Target, a YfiR family protein from Nitrosomonas (possibly one domain of it): MKVAFLYNFAAYTEWPDRHGQDLNLCIYGDNPFGEHLQHLQQKKINGHEIIIRHTKNINDLSNCQMIFITQSVIGNLDDIIMLSHERPILTVADTPGTASQGIMLNMAVKEGKITFEANIITAKNSGLRLSSQLLRFASKVYQ

Starting design, a 64-residue minibinder: QDEESAAEIFQELFQALNEALDEIEDEDDKDGRGRRRRSRRLREIIEDILQAYMSLMYAWLLRD

This is the structural model for those sequences.
């Protein structure tokens, strides 16, 4: 289910520059999605192909359009916020408290349902626009 | 191709859901007491619709 949220987060985010035909979705840390994530590479988002990249090295993240910050590396959160600061890189996590700290989209599970929080201040400062149609479904918006 | 058409259908469905919810909210923009109870029901409906929509999209994403 979280993979479907990643797809929609990308689908309802506007980047200030076009990035050719590809969206680099970088998974930072230990892959929590297993084989399900690879199905994204068979789909397109707004006519663009999705390229899944996995890394545990923060230096590999500078070319990403989207970063999923796994719980395994949450101790490096400040470094990711610094790397993505005022750059058009969509930051996503599923660790409580990350949205208030500057991560743009954080997924949570409440009563067996997946919800998400949004930080539109950080997104705007990075030149990204989160669609109001997506934000309607957020459980919390930091603005 | 079929994958591109399915993605377009999901986007159109999401937009239609948002338009329907907008119409419901506009009609109830009066009584504060009624609005508060209706707003709670709308939040519950929105949460359920989102889960159903994401479940359908997840099934589509897993298709070869």

The site was mostly helical. One part comprised the target's Met1 to Tyr12 stretch, flanked by His36, His39, Leu40 and Lys43. The other centred on its Gln133, Arg136 and Phe137, with a strand bearing Lys113 and Ile114 alongside. The binder's first helix lay mainly against the Arg136 region, while its second ran from Phe137 across to Lys43. Nothing was measured: every structure and outcome here came from computational prediction.

Step 1 made three substitutions in the binder, Glu4Asp, Glu25Gln and Leu61His, and the predicted outcome was a decline in binding. The variant could not be placed with confidence. Glu4 had no steady contact, but Glu25 had formed a salt bridge with the target's Arg136, and Leu61 had nestled among its Val3, Ala4, Tyr7, Leu40 and Lys43. Either the lost charge or a polar ring in that largely greasy pocket could have been responsible. The starting design remained the incumbent, the best so far.

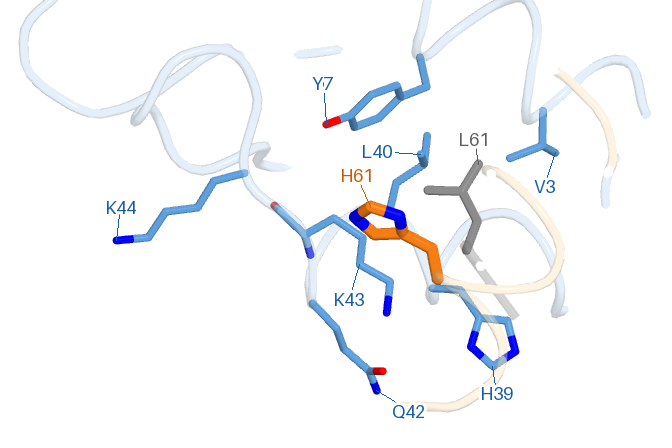
Leu61His laid onto the earlier pose near the target's Val3, Tyr7, Leu40 and Lys43, with the old side chain gray, the new one orange and target residues blue. These views use one predicted model apiece and draw its polar contacts as dashes; some don't hold up in repeat predictions, and the text doesn't count them.

In step 2, Leu21Ala with Tyr53Ser was predicted to be unfavorable for binding, and the pose became uncertain. Leu21 had rested on the target's Arg136, while Tyr53 only grazed its Asn8 and Tyr12. Both substitutions removed bulk, perhaps weakening the interface or the binder's own packing. Neither was kept.

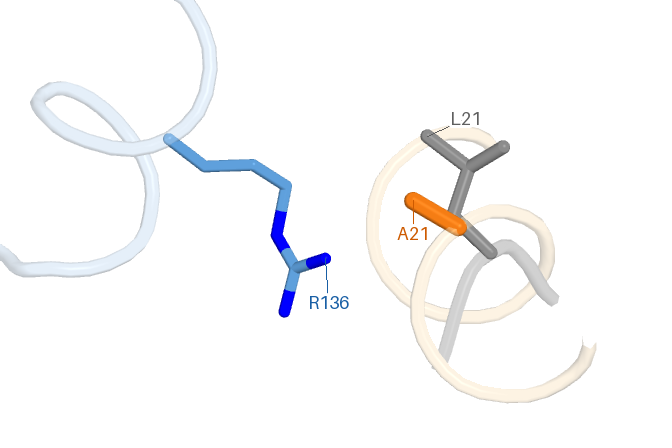
Leu21Ala beside the target's Arg136.

Following Ala7Met, Asn18Tyr and Asp48Lys in step 3, the target was expected to be bound worse than by the incumbent. No reliable pose emerged, and the set was dropped. Ala7 had only brushed the target's Tyr7, whereas Asn18 had hydrogen-bonded to its Arg136. Asp48 had paired with the target's Lys113, so lysine there plausibly turned attraction into repulsion.

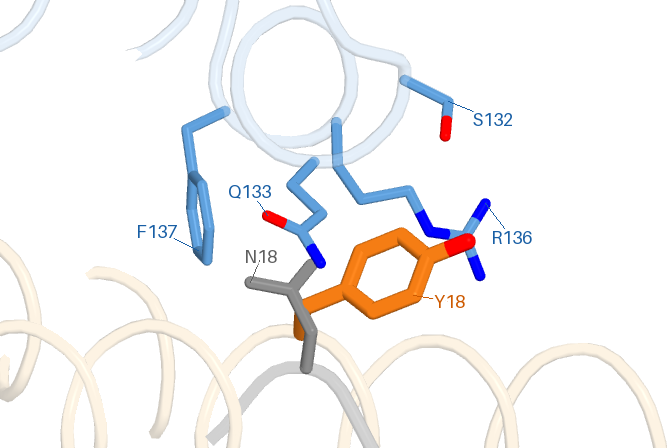
Asn18Tyr among the target's Ser132, Gln133, Arg136 and Phe137.

For predicted binding, Met54Leu in step 4 was inconsequential. Leucine preserved packing against the target's Met1, Ala4 and Phe5 but no longer reached Asn8, suggesting that the nonpolar contacts mattered most here. The incumbent kept its methionine.

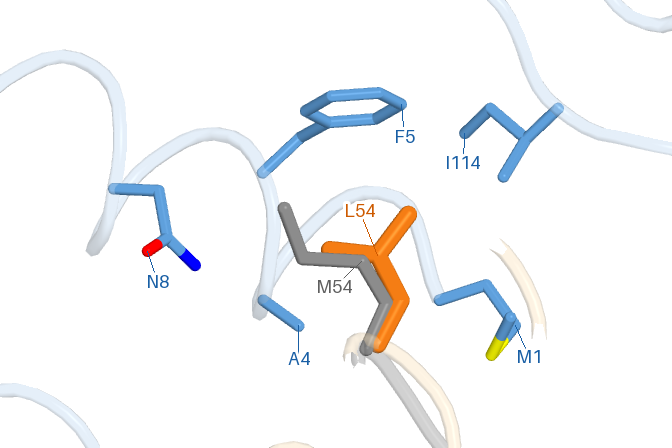
Met54Leu with the target's Met1, Ala4, Phe5 and Asn8.

When step 5 introduced Glu25Pro and Leu50Ile, the prediction was looser binding, without a trustworthy pose. Proline removed a salt bridge to the target's Arg136 and tends to disrupt helices. Isoleucine, branched close to the backbone, may also have fitted less well where Leu50 had met the target's Phe5 and Phe137. Both were discarded.

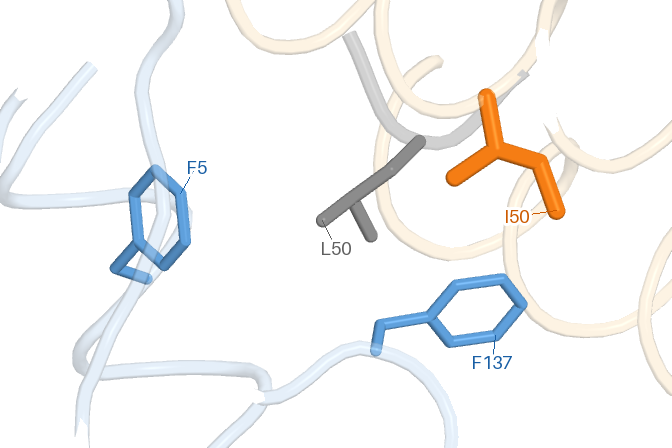
Leu50Ile facing the target's Phe5 and Phe137.

Asn18Tyr alone, in step 6, probably made no difference to modelled binding and was not adopted. Asparagine had touched the target's Gln133 and hydrogen-bonded to Arg136, but the tyrosine variant's pose was too uncertain to show what replaced those contacts. The result hinted that the decline in step 3 involved the other substitutions.

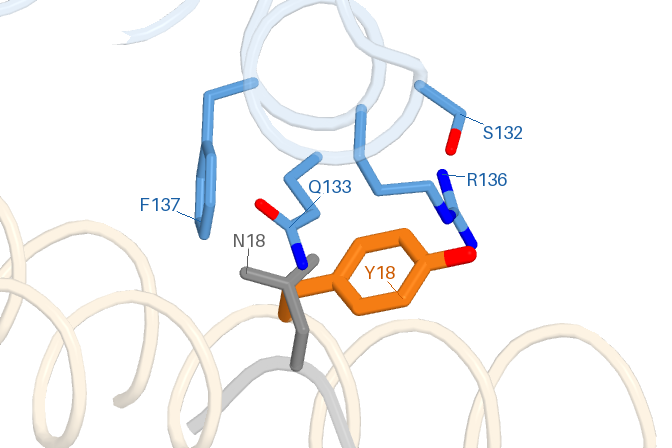
Asn18Tyr near the target's Gln133 and Arg136.

Step 7 combined Phe14Gly, Asp48Ala and Tyr53Thr, and the computed outcome was a decline, with no dependable placement. Glycine stripped away a ring that had contacted the target's Tyr12, Gln133, Leu134 and Phe137, and probably destabilized the first helix. Alanine also gave up the salt bridge to the target's Lys113, and threonine shortened a marginal contact, so no single cause could be assigned. The incumbent stood.

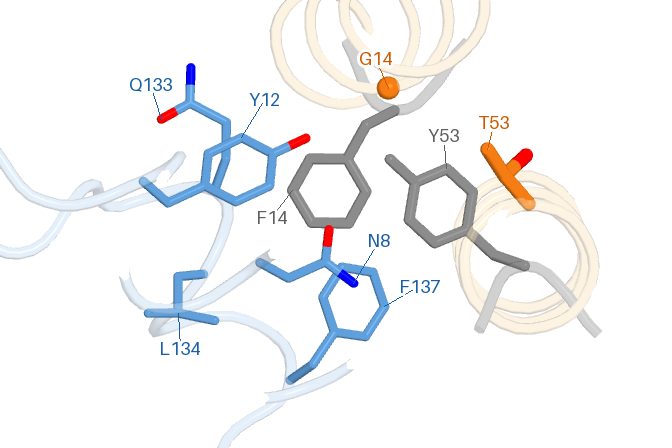
Phe14Gly and Tyr53Thr opposite the target's Asn8, Tyr12, Gln133, Leu134 and Phe137.

In step 8, Leu50Phe was predicted to be strongly favorable for binding. Like leucine, phenylalanine lay against the target's Phe5 and Phe137, but its broader, flat face probably filled this aromatic patch better. The binder's Leu17 also gained contact with Phe137, while its Met54 and Leu61 lost touch with the target's Met1 and Val3, respectively. This variant became the incumbent.

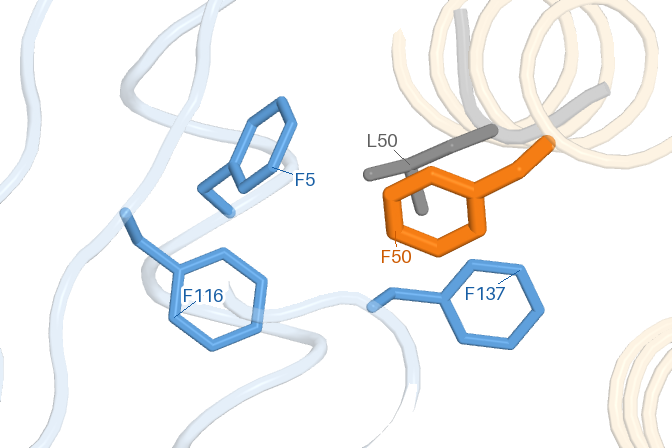
Leu50Phe among the target's Phe5, Phe116 and Phe137.

Following Leu21Glu in step 9, the target was expected to be bound far worse than by the incumbent. Leucine had by then been covering both Arg136 and Phe137 of the target. Glutamate formed a salt bridge with Arg136 but abandoned Phe137. The binder's Phe14 also lost the target's Tyr12 and Leu134, and new contacts from the binder's Phe10, Leu17 and Glu47 did not compensate. With the binder's Asp22 and Glu25 already supplying negative charge nearby, nonpolar cover was apparently worth more than another acid, and leucine stayed.

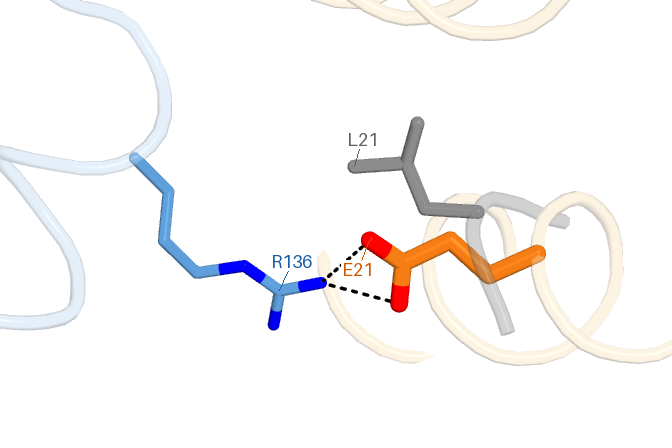
Leu21Glu beside the target's Arg136, with the old binder laid onto the new pose.

For predicted binding, the step 10 combination of Leu17Glu, Asn18Asp and Tyr53Thr was very harmful, leaving no credible pose. It put a charge where Leu17 had met the target's Phe137, removed the side-chain hydrogen-bond donor at binder position 18 and shrank Tyr53. Crowding acids against an aromatic surface was a plausible cause, though it was not isolated. None was retained.

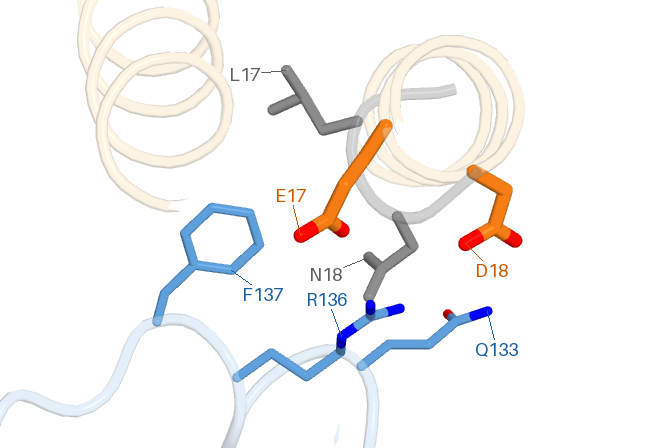
Asn18Asp and Leu17Glu laid onto the earlier pose near the target's Gln133, Arg136 and Phe137.

When step 11 introduced Phe14Leu and Leu61Ile, the prediction was tighter binding. Leu14 kept the target's Tyr12, Gln133 and Phe137 but released Leu134. Ile61 held on to the target's Ala4, Tyr7 and Leu40, trading Lys43 for Val3 and His39. The binder's Asn18 also exchanged a backbone hydrogen bond with the target's Arg136 for a bond to the backbone of Gln133. Both positions stayed hydrophobic, suggesting a refinement of shape, although neither substitution could be credited separately. Both entered the incumbent.

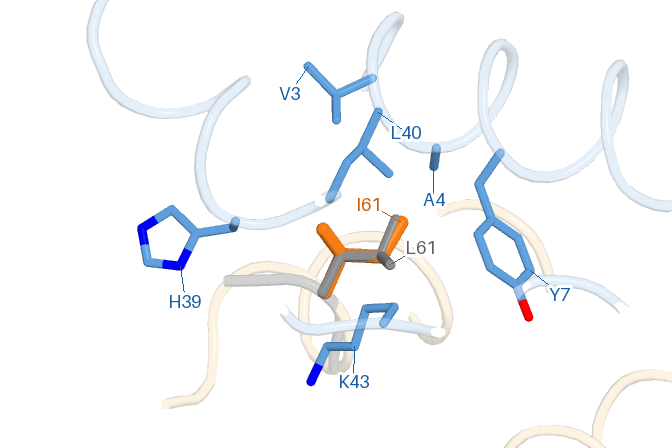
Leu61Ile among the target's Val3, Ala4, Tyr7, His39, Leu40 and Lys43.

Met57Leu, in step 12, probably impaired binding severely, according to the prediction, and was set aside. Methionine had stretched across the target's Ala4, Tyr7 and Asn8. The leucine variant had no convincing pose, so its contacts could not explain so large an effect from a conservative change.

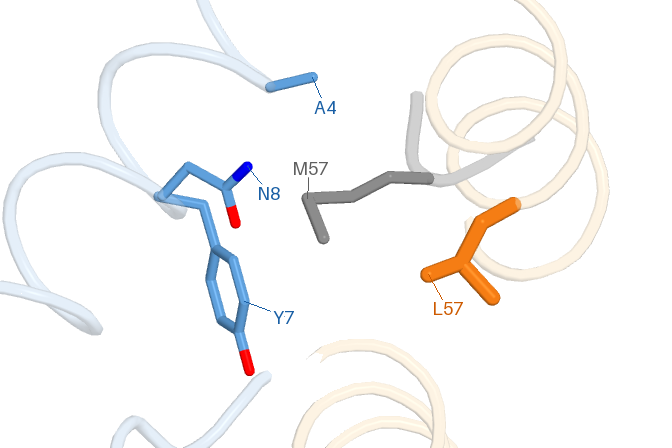
Met57Leu laid onto the earlier pose near the target's Ala4, Tyr7 and Asn8.

Step 13 made Arg33Gly, Ser55Ala and Met57Leu together, and the predicted outcome was an improvement. Leu57 sat against the target's Ala4 and Tyr7 without reaching Asn8. Binder position 33, in the loop, had no steady contact before or after, and position 55 still only skimmed the target's Met1. The binder's Asp64 gained a hydrogen bond to the target's His39, while its Glu3 and Ile61 lost packing on Lys43 and Val3, respectively.

These contacts did little to explain the reversal from step 12. Glycine may have eased the loop, or alanine steadied the second helix, so that leucine could be accommodated. All three substitutions were carried forward.

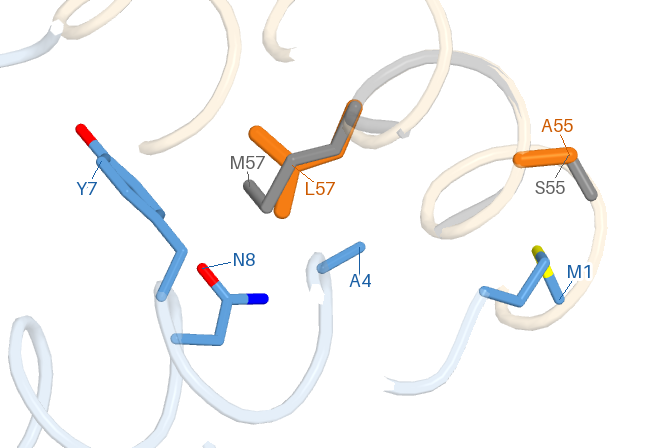
Met57Leu and Ser55Ala with the target's Met1, Ala4, Tyr7 and Asn8.

In step 14, Gln11Arg was predicted to be neutral for binding. Glutamine had by then been making only glancing contact with the target's Tyr12 and Asn46, and arginine merely grazed Tyr12. The position appeared peripheral and was left unchanged.

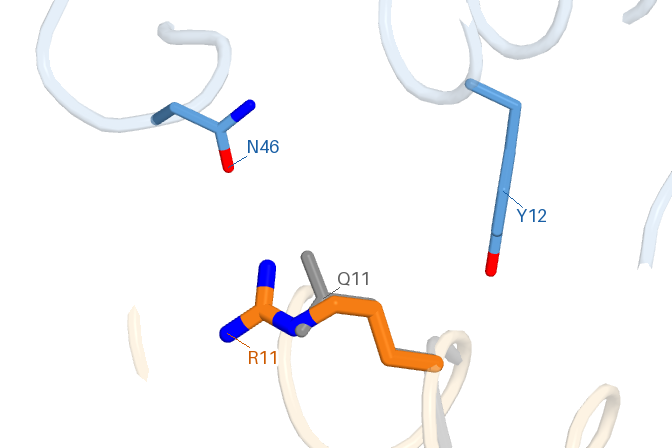
Gln11Arg near the target's Tyr12 and Asn46.

Following Leu62Met in step 15, the target was expected to be bound about as well as by the incumbent. Methionine kept the packing on the target's His36 and His39 and the backbone hydrogen bond to His39, and also reached Val3. The binder's Glu3 regained packing on the target's Lys43, but Asp64 lost its bond to His39. These changes may have offset one another, and leucine remained.

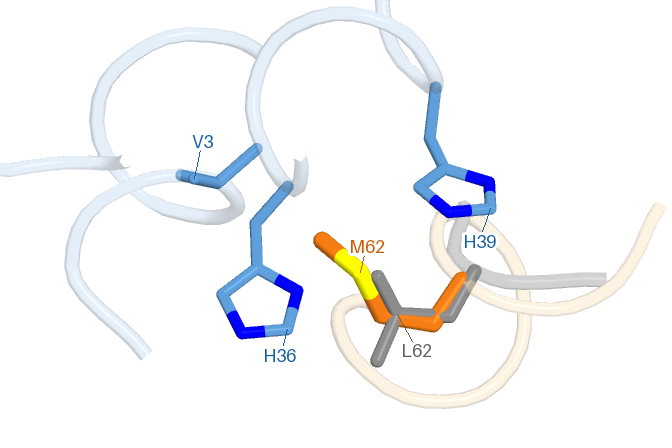
Leu62Met with the target's Val3, His36 and His39.

For predicted binding, Glu12Arg, Asp48Glu and Asp64Asn in step 16 were together inconsequential and were not kept. Binder position 12 had no steady contact either way. Glu48 lost the salt bridge to the target's Lys113, and Asn64 gave up the hydrogen bond to its His39 for a light touch on Gln42. Neither polar link therefore seemed essential.

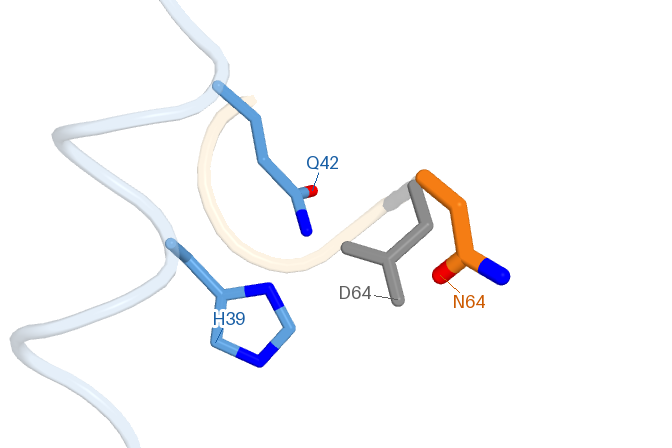
Asp64Asn near the target's His39 and Gln42.

When step 17 introduced Leu21Trp, Gln51Glu and Leu62Tyr, the prediction was much looser binding, and the binder shifted on the target. Trp21 kept the target's Arg136 but lost Phe137. Glu51 paired with the target's Lys113 in place of Asp48, forfeiting glutamine's hydrogen bond to the Ile114 backbone. Tyr62 left the target's His36 and His39 for Met1, and the binder's Glu3 moved from Lys43 to Met1, Val3 and His36. Oversized rings and a lost hydrogen-bond donor could each have contributed. The incumbent was retained.

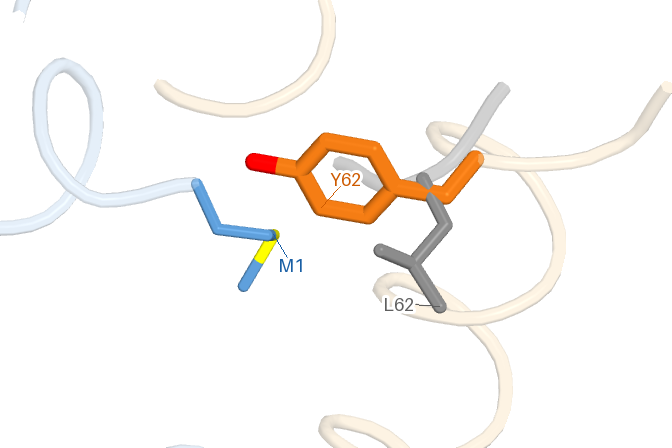
Leu62Tyr beside the target's Met1, with the old binder laid onto the new pose.

The best design overall came from step 13 and carried Phe14Leu, Arg33Gly, Leu50Phe, Ser55Ala, Met57Leu and Leu61Ile. It was predicted to bind far better than the starting design, with a confidently modelled interface.

Final design: QDEESAAEIFQELLQALNEALDEIEDEDDKDGGGRRRRSRRLREIIEDIFQAYMALLYAWILRD

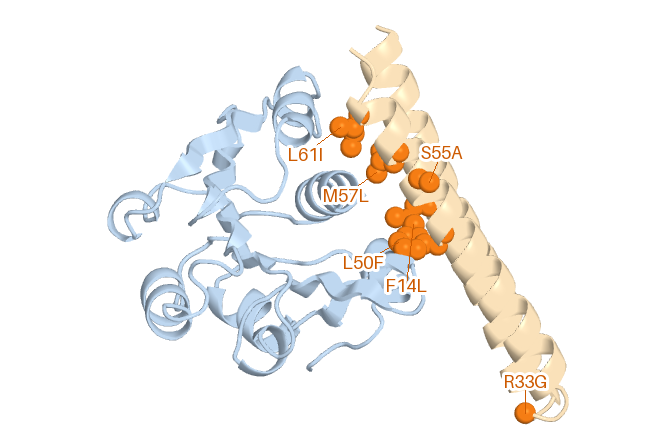
The final complex, with the target pale blue, the binder pale orange and side chains that differ from the start as orange spheres.

Above all, the predictions favored nonpolar cover for the target's Phe5 and Phe137: phenylalanine at binder position 50, the only substitution to help alone, supported by leucines at 14, 17 and 21. Along the target's Ala4 and Tyr7 they favored medium-sized hydrophobic residues, with methionine or leucine at 54, isoleucine at 61, and leucine at 57 only alongside Gly33 and Ala55. Leucine or methionine at 62 suited the target's histidines. Around this core, the best design kept Asn18, Asp22 and Glu25 against the target's Arg136 and Gln51 bonded to its Ile114 backbone, while binder positions 11, 12 and 64 appeared tolerant.

The clearest thing to avoid was an acid at binder position 21, even one that made a salt bridge. On weaker evidence from combined substitutions, the predictions also disfavored polar residues at 17 and 61, very small ones at 14, 21 and 53, large rings at 21 and 62, loss of the acid at 25, and a positive charge facing the target's Lys113.